Substitutions in a minibinder against a HIT domain-containing protein

The target, a HIT domain-containing protein: MQTFLAYARFDLYPVSPGHLLLIPFRHVASFFEATEAEQAALLSLVHDARRLLDEQYAPDGYNIGVNIGAAAGQSVMHLHVHVIPRYQGDMEEPKGGVRGVIPGKRGY

The starting minibinder, 78 residues long: MIFLLKIETLDDGSKVIRLVRIDGDRAQLLVSFEGENGVLVMREERPYDNVPPFNVEGAKEISREEFERIYDEIESLI

The two are predicted to dock like this:
Amino acid sequence: MQTFLAYARFDLYPVSPGHLLLIPFRHVASFFEATEAEQAALLSLVHDARRLLDEQYAPDGYNIGVNIGAAAGQSVMHLHVHVIPRYQGDMEEPKGGVRGVIPGKRGY
Amino acid sequence: MIFLLKIETLDDGSKVIRLVRIDGDRAQLLVSFEGENGVLVMREERPYDNVPPFNVEGAKEISREEFERIYDEIESLI
């Protein structure tokens, strides 16, 4: 019997070195359908992920995000929280960050 | 072929296990991080000459049999 509500693993198609996916054990598609306990476990895993990734990869920053629904690009209907390490110089103009989900709207 | 194990207990009680298999020019790493509410299992394979990929300072060499047992235990968490 598992004693945890969520787990993390590397993305099979990483955006950057150390790209992690944080996933509840229960089959639920949306962050909004996760229980409060599951959401707390996912947040705790974000902190654990940062601690481990800082040690292993020493990234210069992070993007954290969730795709909810097909309109937002969700393709697997099991909740994944993305933790994407970022490194100085990994893109030419990084300003805007997660605004880049709509590429023409990233800059400001 | 070299099998390495490192086990740490952090100040908050979290347990980190690092398991490494080095096979010529390839390395496989399995890490489990057991926190209060969740578990993190990371698995990576890379050419060994890319950079020793992970903090294994203080790791001990173990047998293939012990490596496989611990590997299976970690994989069973997820």

The site combines a target strand around A6 to F10, nearby aromatics F4 and F25, and a helix bearing D48, R51, L52 and E55. The binder's fourth strand pairs with the target strand through the backbones of V39 and V41, while side chains from its sheet meet the helix.

All structures and binding outcomes here are computed predictions, not assay results. Each round makes substitutions in the current lead, the best binder so far.

1. Does R to N at position 18, with L to W at 77, impair binding? Prediction: yes, it does. Binder R18 forms a salt bridge with target E55, which short, neutral asparagine cannot replace, while binder L77 only grazes the target. The variant has no reliable pose, and either substitution could be responsible.

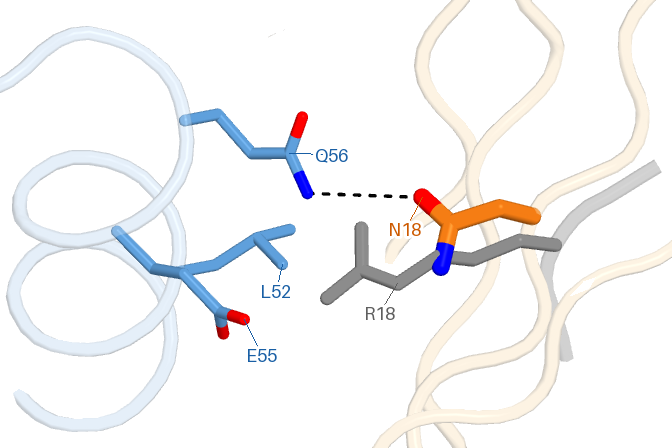
R to N at position 18 near target L52, E55 and Q56, with the old side chain gray, the new orange and the target's residues blue. Here and below, any dashes link polar atoms that lie close in one sampled model; only those that persist from model to model count as bonds in the text.

2. Should F to K at position 33, with G to V at 38, improve the binder? Prediction: no, expect a decline. Binder F33 rests against target D48 and R51, and binder G38 begins the pairing strand. Lysine may pack poorly or branched valine may crowd the strand, but the variant's placement is uncertain.

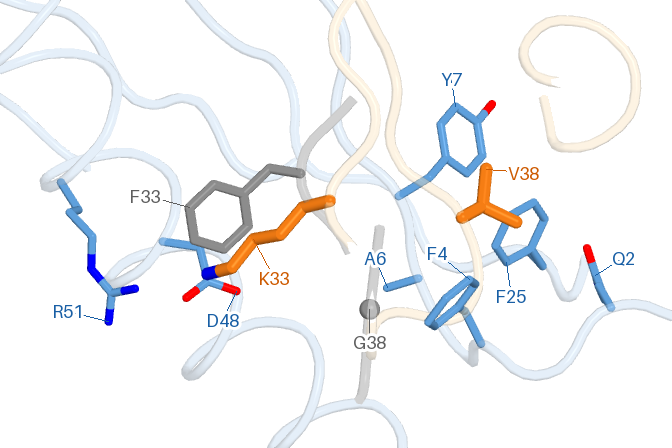
F to K at position 33 and G to V at 38, overlaid on the earlier pose near target F4, A6, D48 and R51.

3. What does F to I at position 33 do to the strength of the complex? Prediction: it strengthens it greatly. Isoleucine keeps the contact with target D48 and gives up target R51, while binder G35 and N37 gain contacts with target Q2 and L5. A compact, strand-friendly side chain may seat the sheet better. This becomes the current lead.

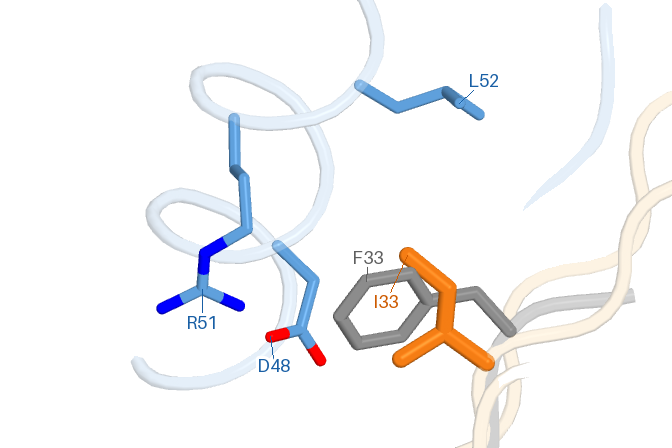
F to I at position 33 beside target D48, R51 and L52.

4. What happens to the interaction with E to S at position 36? Prediction: it loosens. Both loop residues only brush the target. Binder G35 loses its backbone hydrogen bond to target Q2, though that alone may not explain the decline.

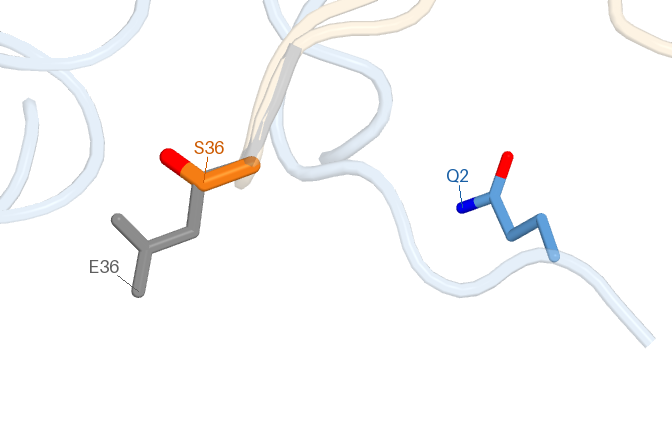
E to S at position 36 near target Q2.

5. How does V to G at position 39, with M to T at 42, stack up against the current lead? Prediction: far behind it. Binder V39 nestles among target F4, Y7 and F25, and binder M42 meets target F10, L52 and Q56. Shrinking both probably strips away nonpolar packing, and no dependable pose emerges.

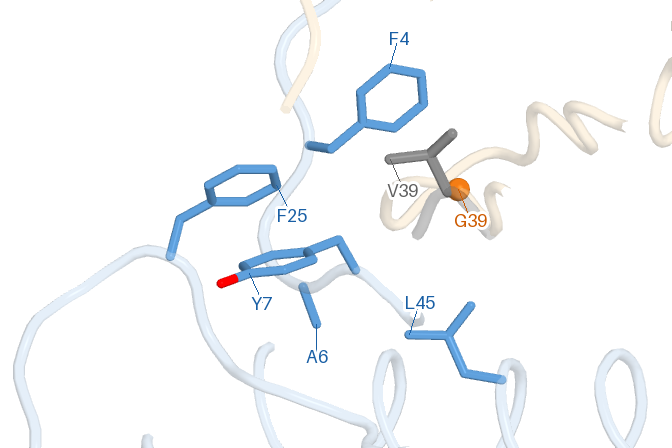
V to G at position 39, overlaid on the earlier pose near target F4, Y7 and F25.

6. Does R to L at position 18, with I to Q at 33, impair binding? Prediction: yes, severely. Leucine cannot keep the salt bridge to target E55, and glutamine makes the side chain beside target D48 polar. Either could matter, and the new arrangement is unresolved.

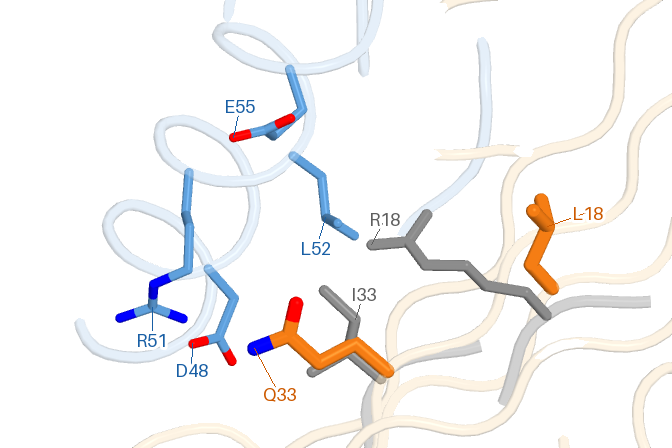
R to L at position 18 and I to Q at 33 near target D48, L52 and E55.

7. If we introduce N to D at position 37 and I to V at 78, should the binder improve? Prediction: no, expect a steep decline. Binder N37 makes backbone bonds with target L5 and A6, and binder I78 touches target Y7. Without a trustworthy pose, added charge and reduced packing both remain possible causes.

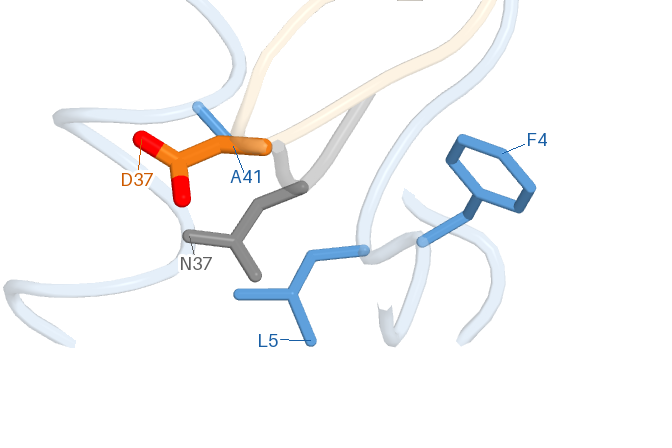
N to D at position 37 near target F4, L5 and A41.

8. What does E to T at position 36, with P to L at 53, do to the complex? Prediction: it weakens it. Binder T36 gains a backbone hydrogen bond to target Q2, and position 53 makes no lasting contact either way. The contacts do not explain the loss, although both replacements of binder E36 remove a negative charge.

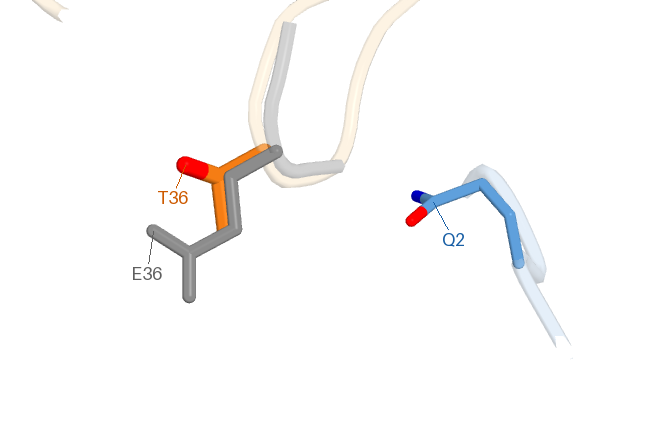
E to T at position 36 near target Q2.

9. How does V to Y at position 41 affect the interaction? Prediction: it loosens it sharply. Binder V41 bonds to target A8 through its backbone, and the variant cannot be placed reliably. A bulky ring may disturb the strand pairing indirectly.

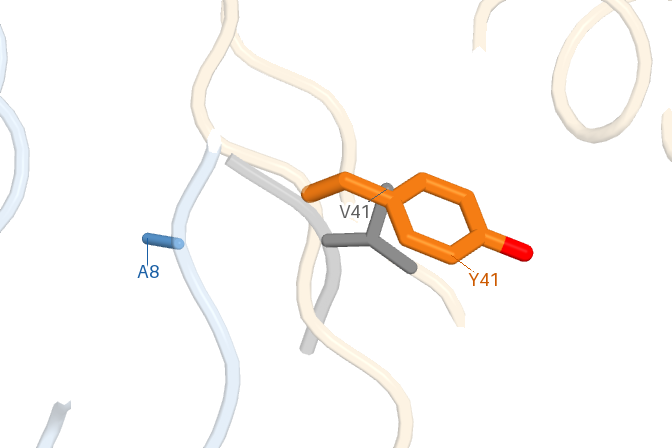
V to Y at position 41 beside target A8.

10. How does V to M at position 39 compare with the current lead? Prediction: far behind it, with no clear pose. Short, branched valine favors strand geometry and fits against target F4, Y7 and F25. Methionine is also nonpolar, so shape is the likelier problem.

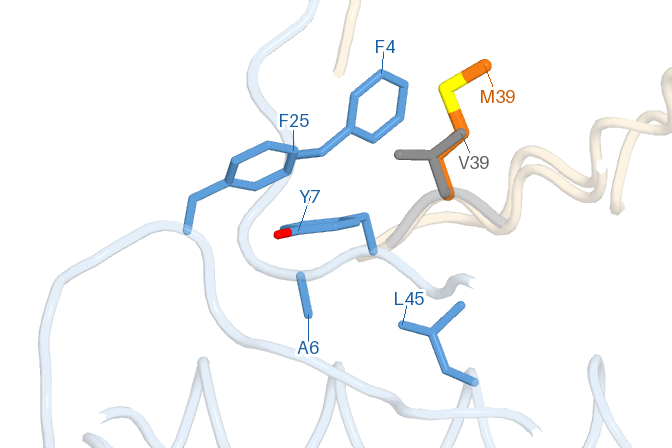
V to M at position 39 among target F4, Y7 and F25.

11. Does V to M at position 39, with I to V at 78, impair binding? Prediction: yes, severely. Both original side chains touch target Y7, and their replacements' contacts are uncertain. Methionine alone already causes a large drop, so this says little about position 78.

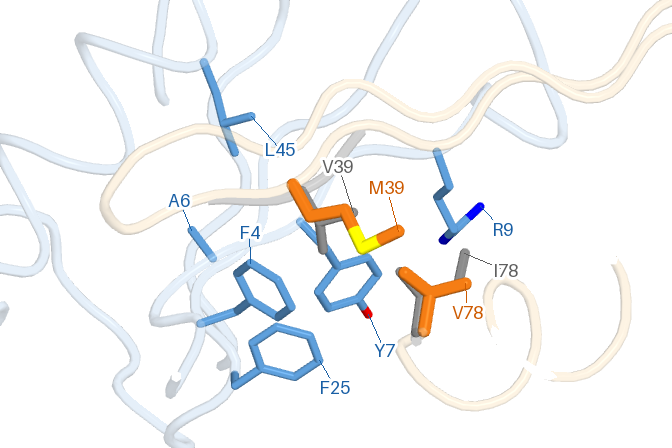
V to M at position 39 and I to V at 78 near target F4, Y7 and F25.

12. Should V to I at position 31, with F to S at 54, improve the binder? Prediction: yes, expect a large improvement. Both old side chains only skim the target helix. Binder I31 now reaches target L52 and Q56, and binder S54 hydrogen-bonds to target E55. Fuller packing and a polar partner for the acid may both help, and both carry forward.

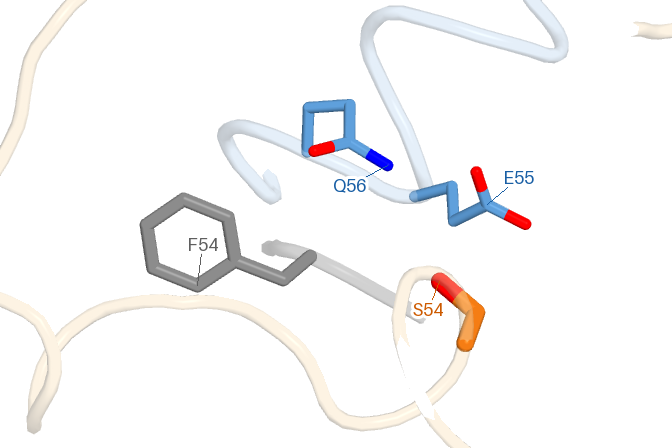
F to S at position 54 near target E55 and Q56, with the earlier binder overlaid on the variant's pose.

13. What does R to W at position 43 do to the strength of the complex? Prediction: nothing notable. Either side chain merely grazes target F10, so the ring apparently adds little. The current lead stays.

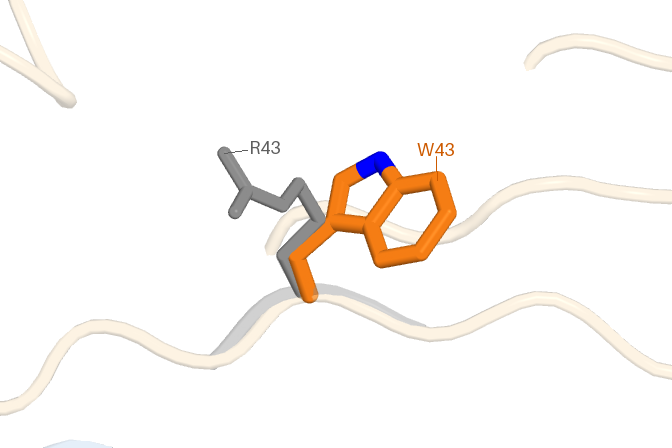
R to W at position 43, with no target residue near enough to draw.

14. What happens to the interaction with V to M at position 39 and N to T at 55? Prediction: it loosens greatly. Binder T55 preserves the hydrogen bond to target Q56. Binder M39 keeps the strand pairing and its contact with target F4 but loses target Y7 and F25, a plausible cause.

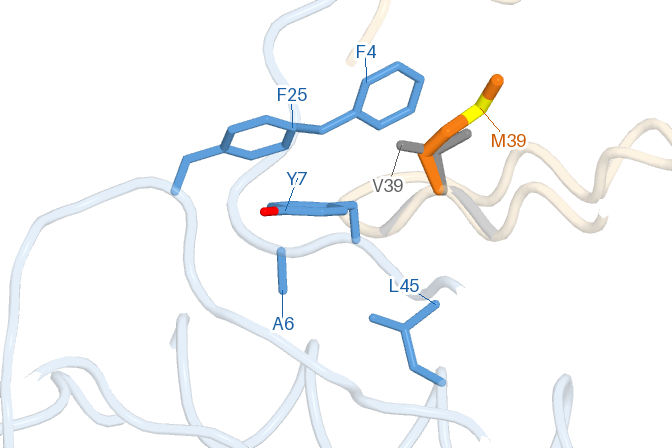
V to M at position 39 near target F4, A6, Y7 and F25.

15. How does E to R at position 34, with V to M at 39, stack up against the current lead? Prediction: behind it. Arginine, like glutamate, lies against target F4, while methionine again misses target Y7 and F25. New backbone bonds from binder G35 and E36 to target Q2 may soften the loss.

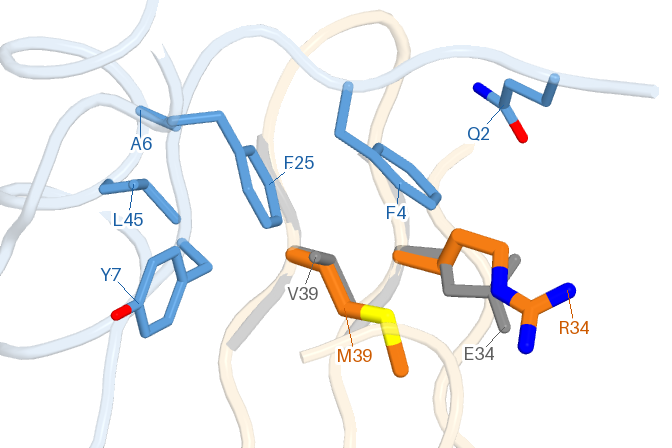
E to R at position 34 and V to M at 39 near target Q2, F4, Y7 and F25.

16. Does V to L at position 16, with R to D at 43, impair binding? Prediction: no, it improves binding. The longer leucine just reaches target L52, and position 43 still only brushes target F10. Binder I33, M42 and E44 gain packing with target L52, Q56 and F10 respectively, suggesting an indirect benefit. Both substitutions join the current lead, their separate effects unknown.

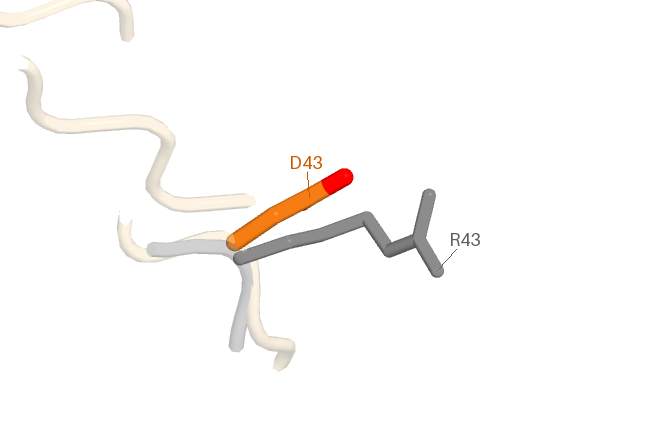
R to D at position 43, with no target residue near enough to draw.

17. If we introduce L to P at position 40, should the binder improve? Prediction: no, expect a steep decline. Binder L40 sits between target A8 and the target helix at D48, A49 and L52. Proline lacks a backbone NH and probably distorts the strand, and no reliable pose remains.

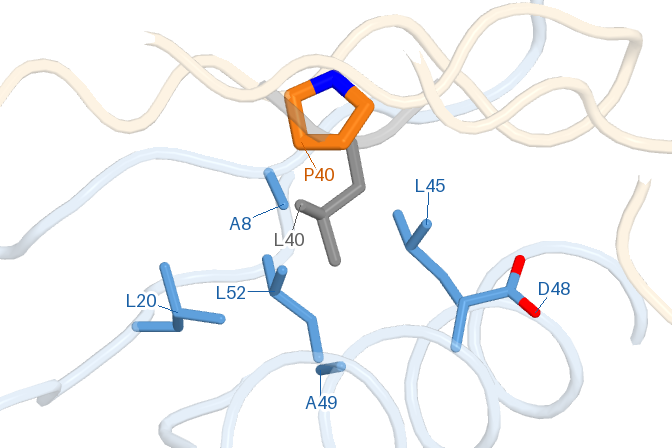
L to P at position 40 near target A8, D48, A49 and L52.

18. What does G to R at position 38 do to the strength of the complex? Prediction: nothing notable. Where glycine makes little contact, arginine meets target S44 and L45 and forms a salt bridge with target D48. Binder N37 loses its backbone bond to target A6, perhaps offsetting the gain. Glycine stays.

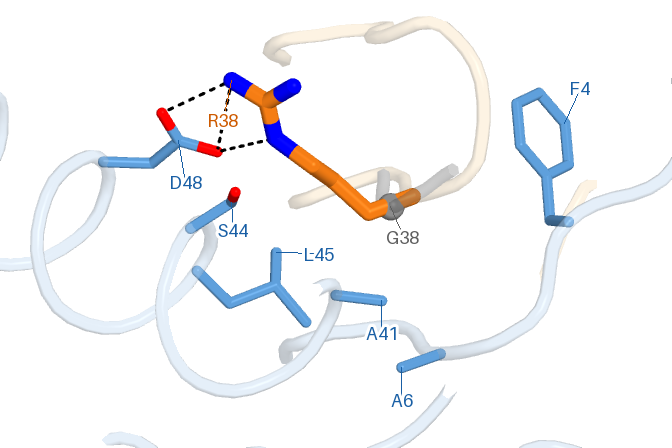
G to R at position 38 near target S44, L45 and D48.

19. How does L to W at position 40 affect the interaction? Prediction: it loosens it sharply. Tryptophan trades target D48 for target L20, while binder N37 and V41 lose backbone bonds to target A6 and A8. The large ring seems to wedge the strands apart.

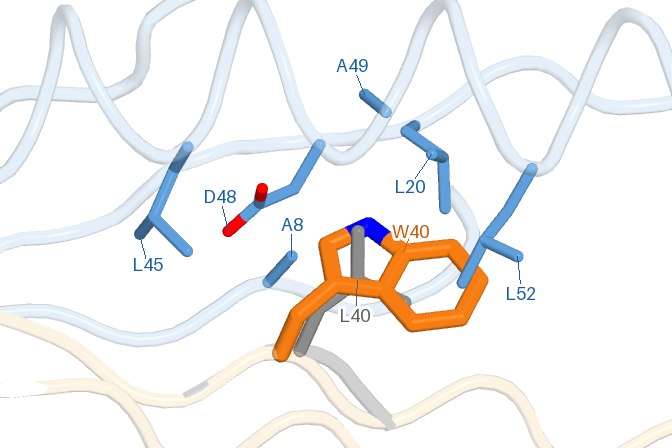
L to W at position 40 near target A8, L20, D48 and L52.

The best design comes from round 16 and is predicted to bind far better than the start, with a confidently modelled interface. It carries V to L at position 16, V to I at 31, F to I at 33, R to D at 43 and F to S at 54.

Its sequence: MIFLLKIETLDDGSKLIRLVRIDGDRAQLLISIEGENGVLVMDEERPYDNVPPSNVEGAKEISREEFERIYDEIESLI

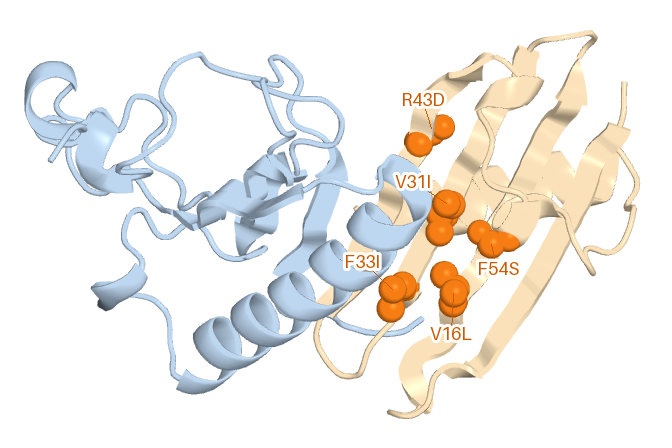
The final complex, with the target pale blue, the binder pale orange and the side chains that differ from the start as orange spheres.

Against this target, the predictions favor undisturbed backbone pairing through binder positions 37, 39 and 41, supported by closely fitting nonpolar side chains. That means valine at 39 against the target's aromatics, leucine at 40 between its strand and helix, valine at 41 and isoleucine at 33. Paired substitutions give less direct support for isoleucine at 31 and methionine at 42 around target L52, and for arginine at 18 and serine at 54 as partners for target E55.

The predictions disfavor methionine at 39, proline or tryptophan at 40, tyrosine at 41 and small hydroxyl side chains in place of glutamate at 36. A new side-chain contact appears to be worth little when it costs backbone pairing.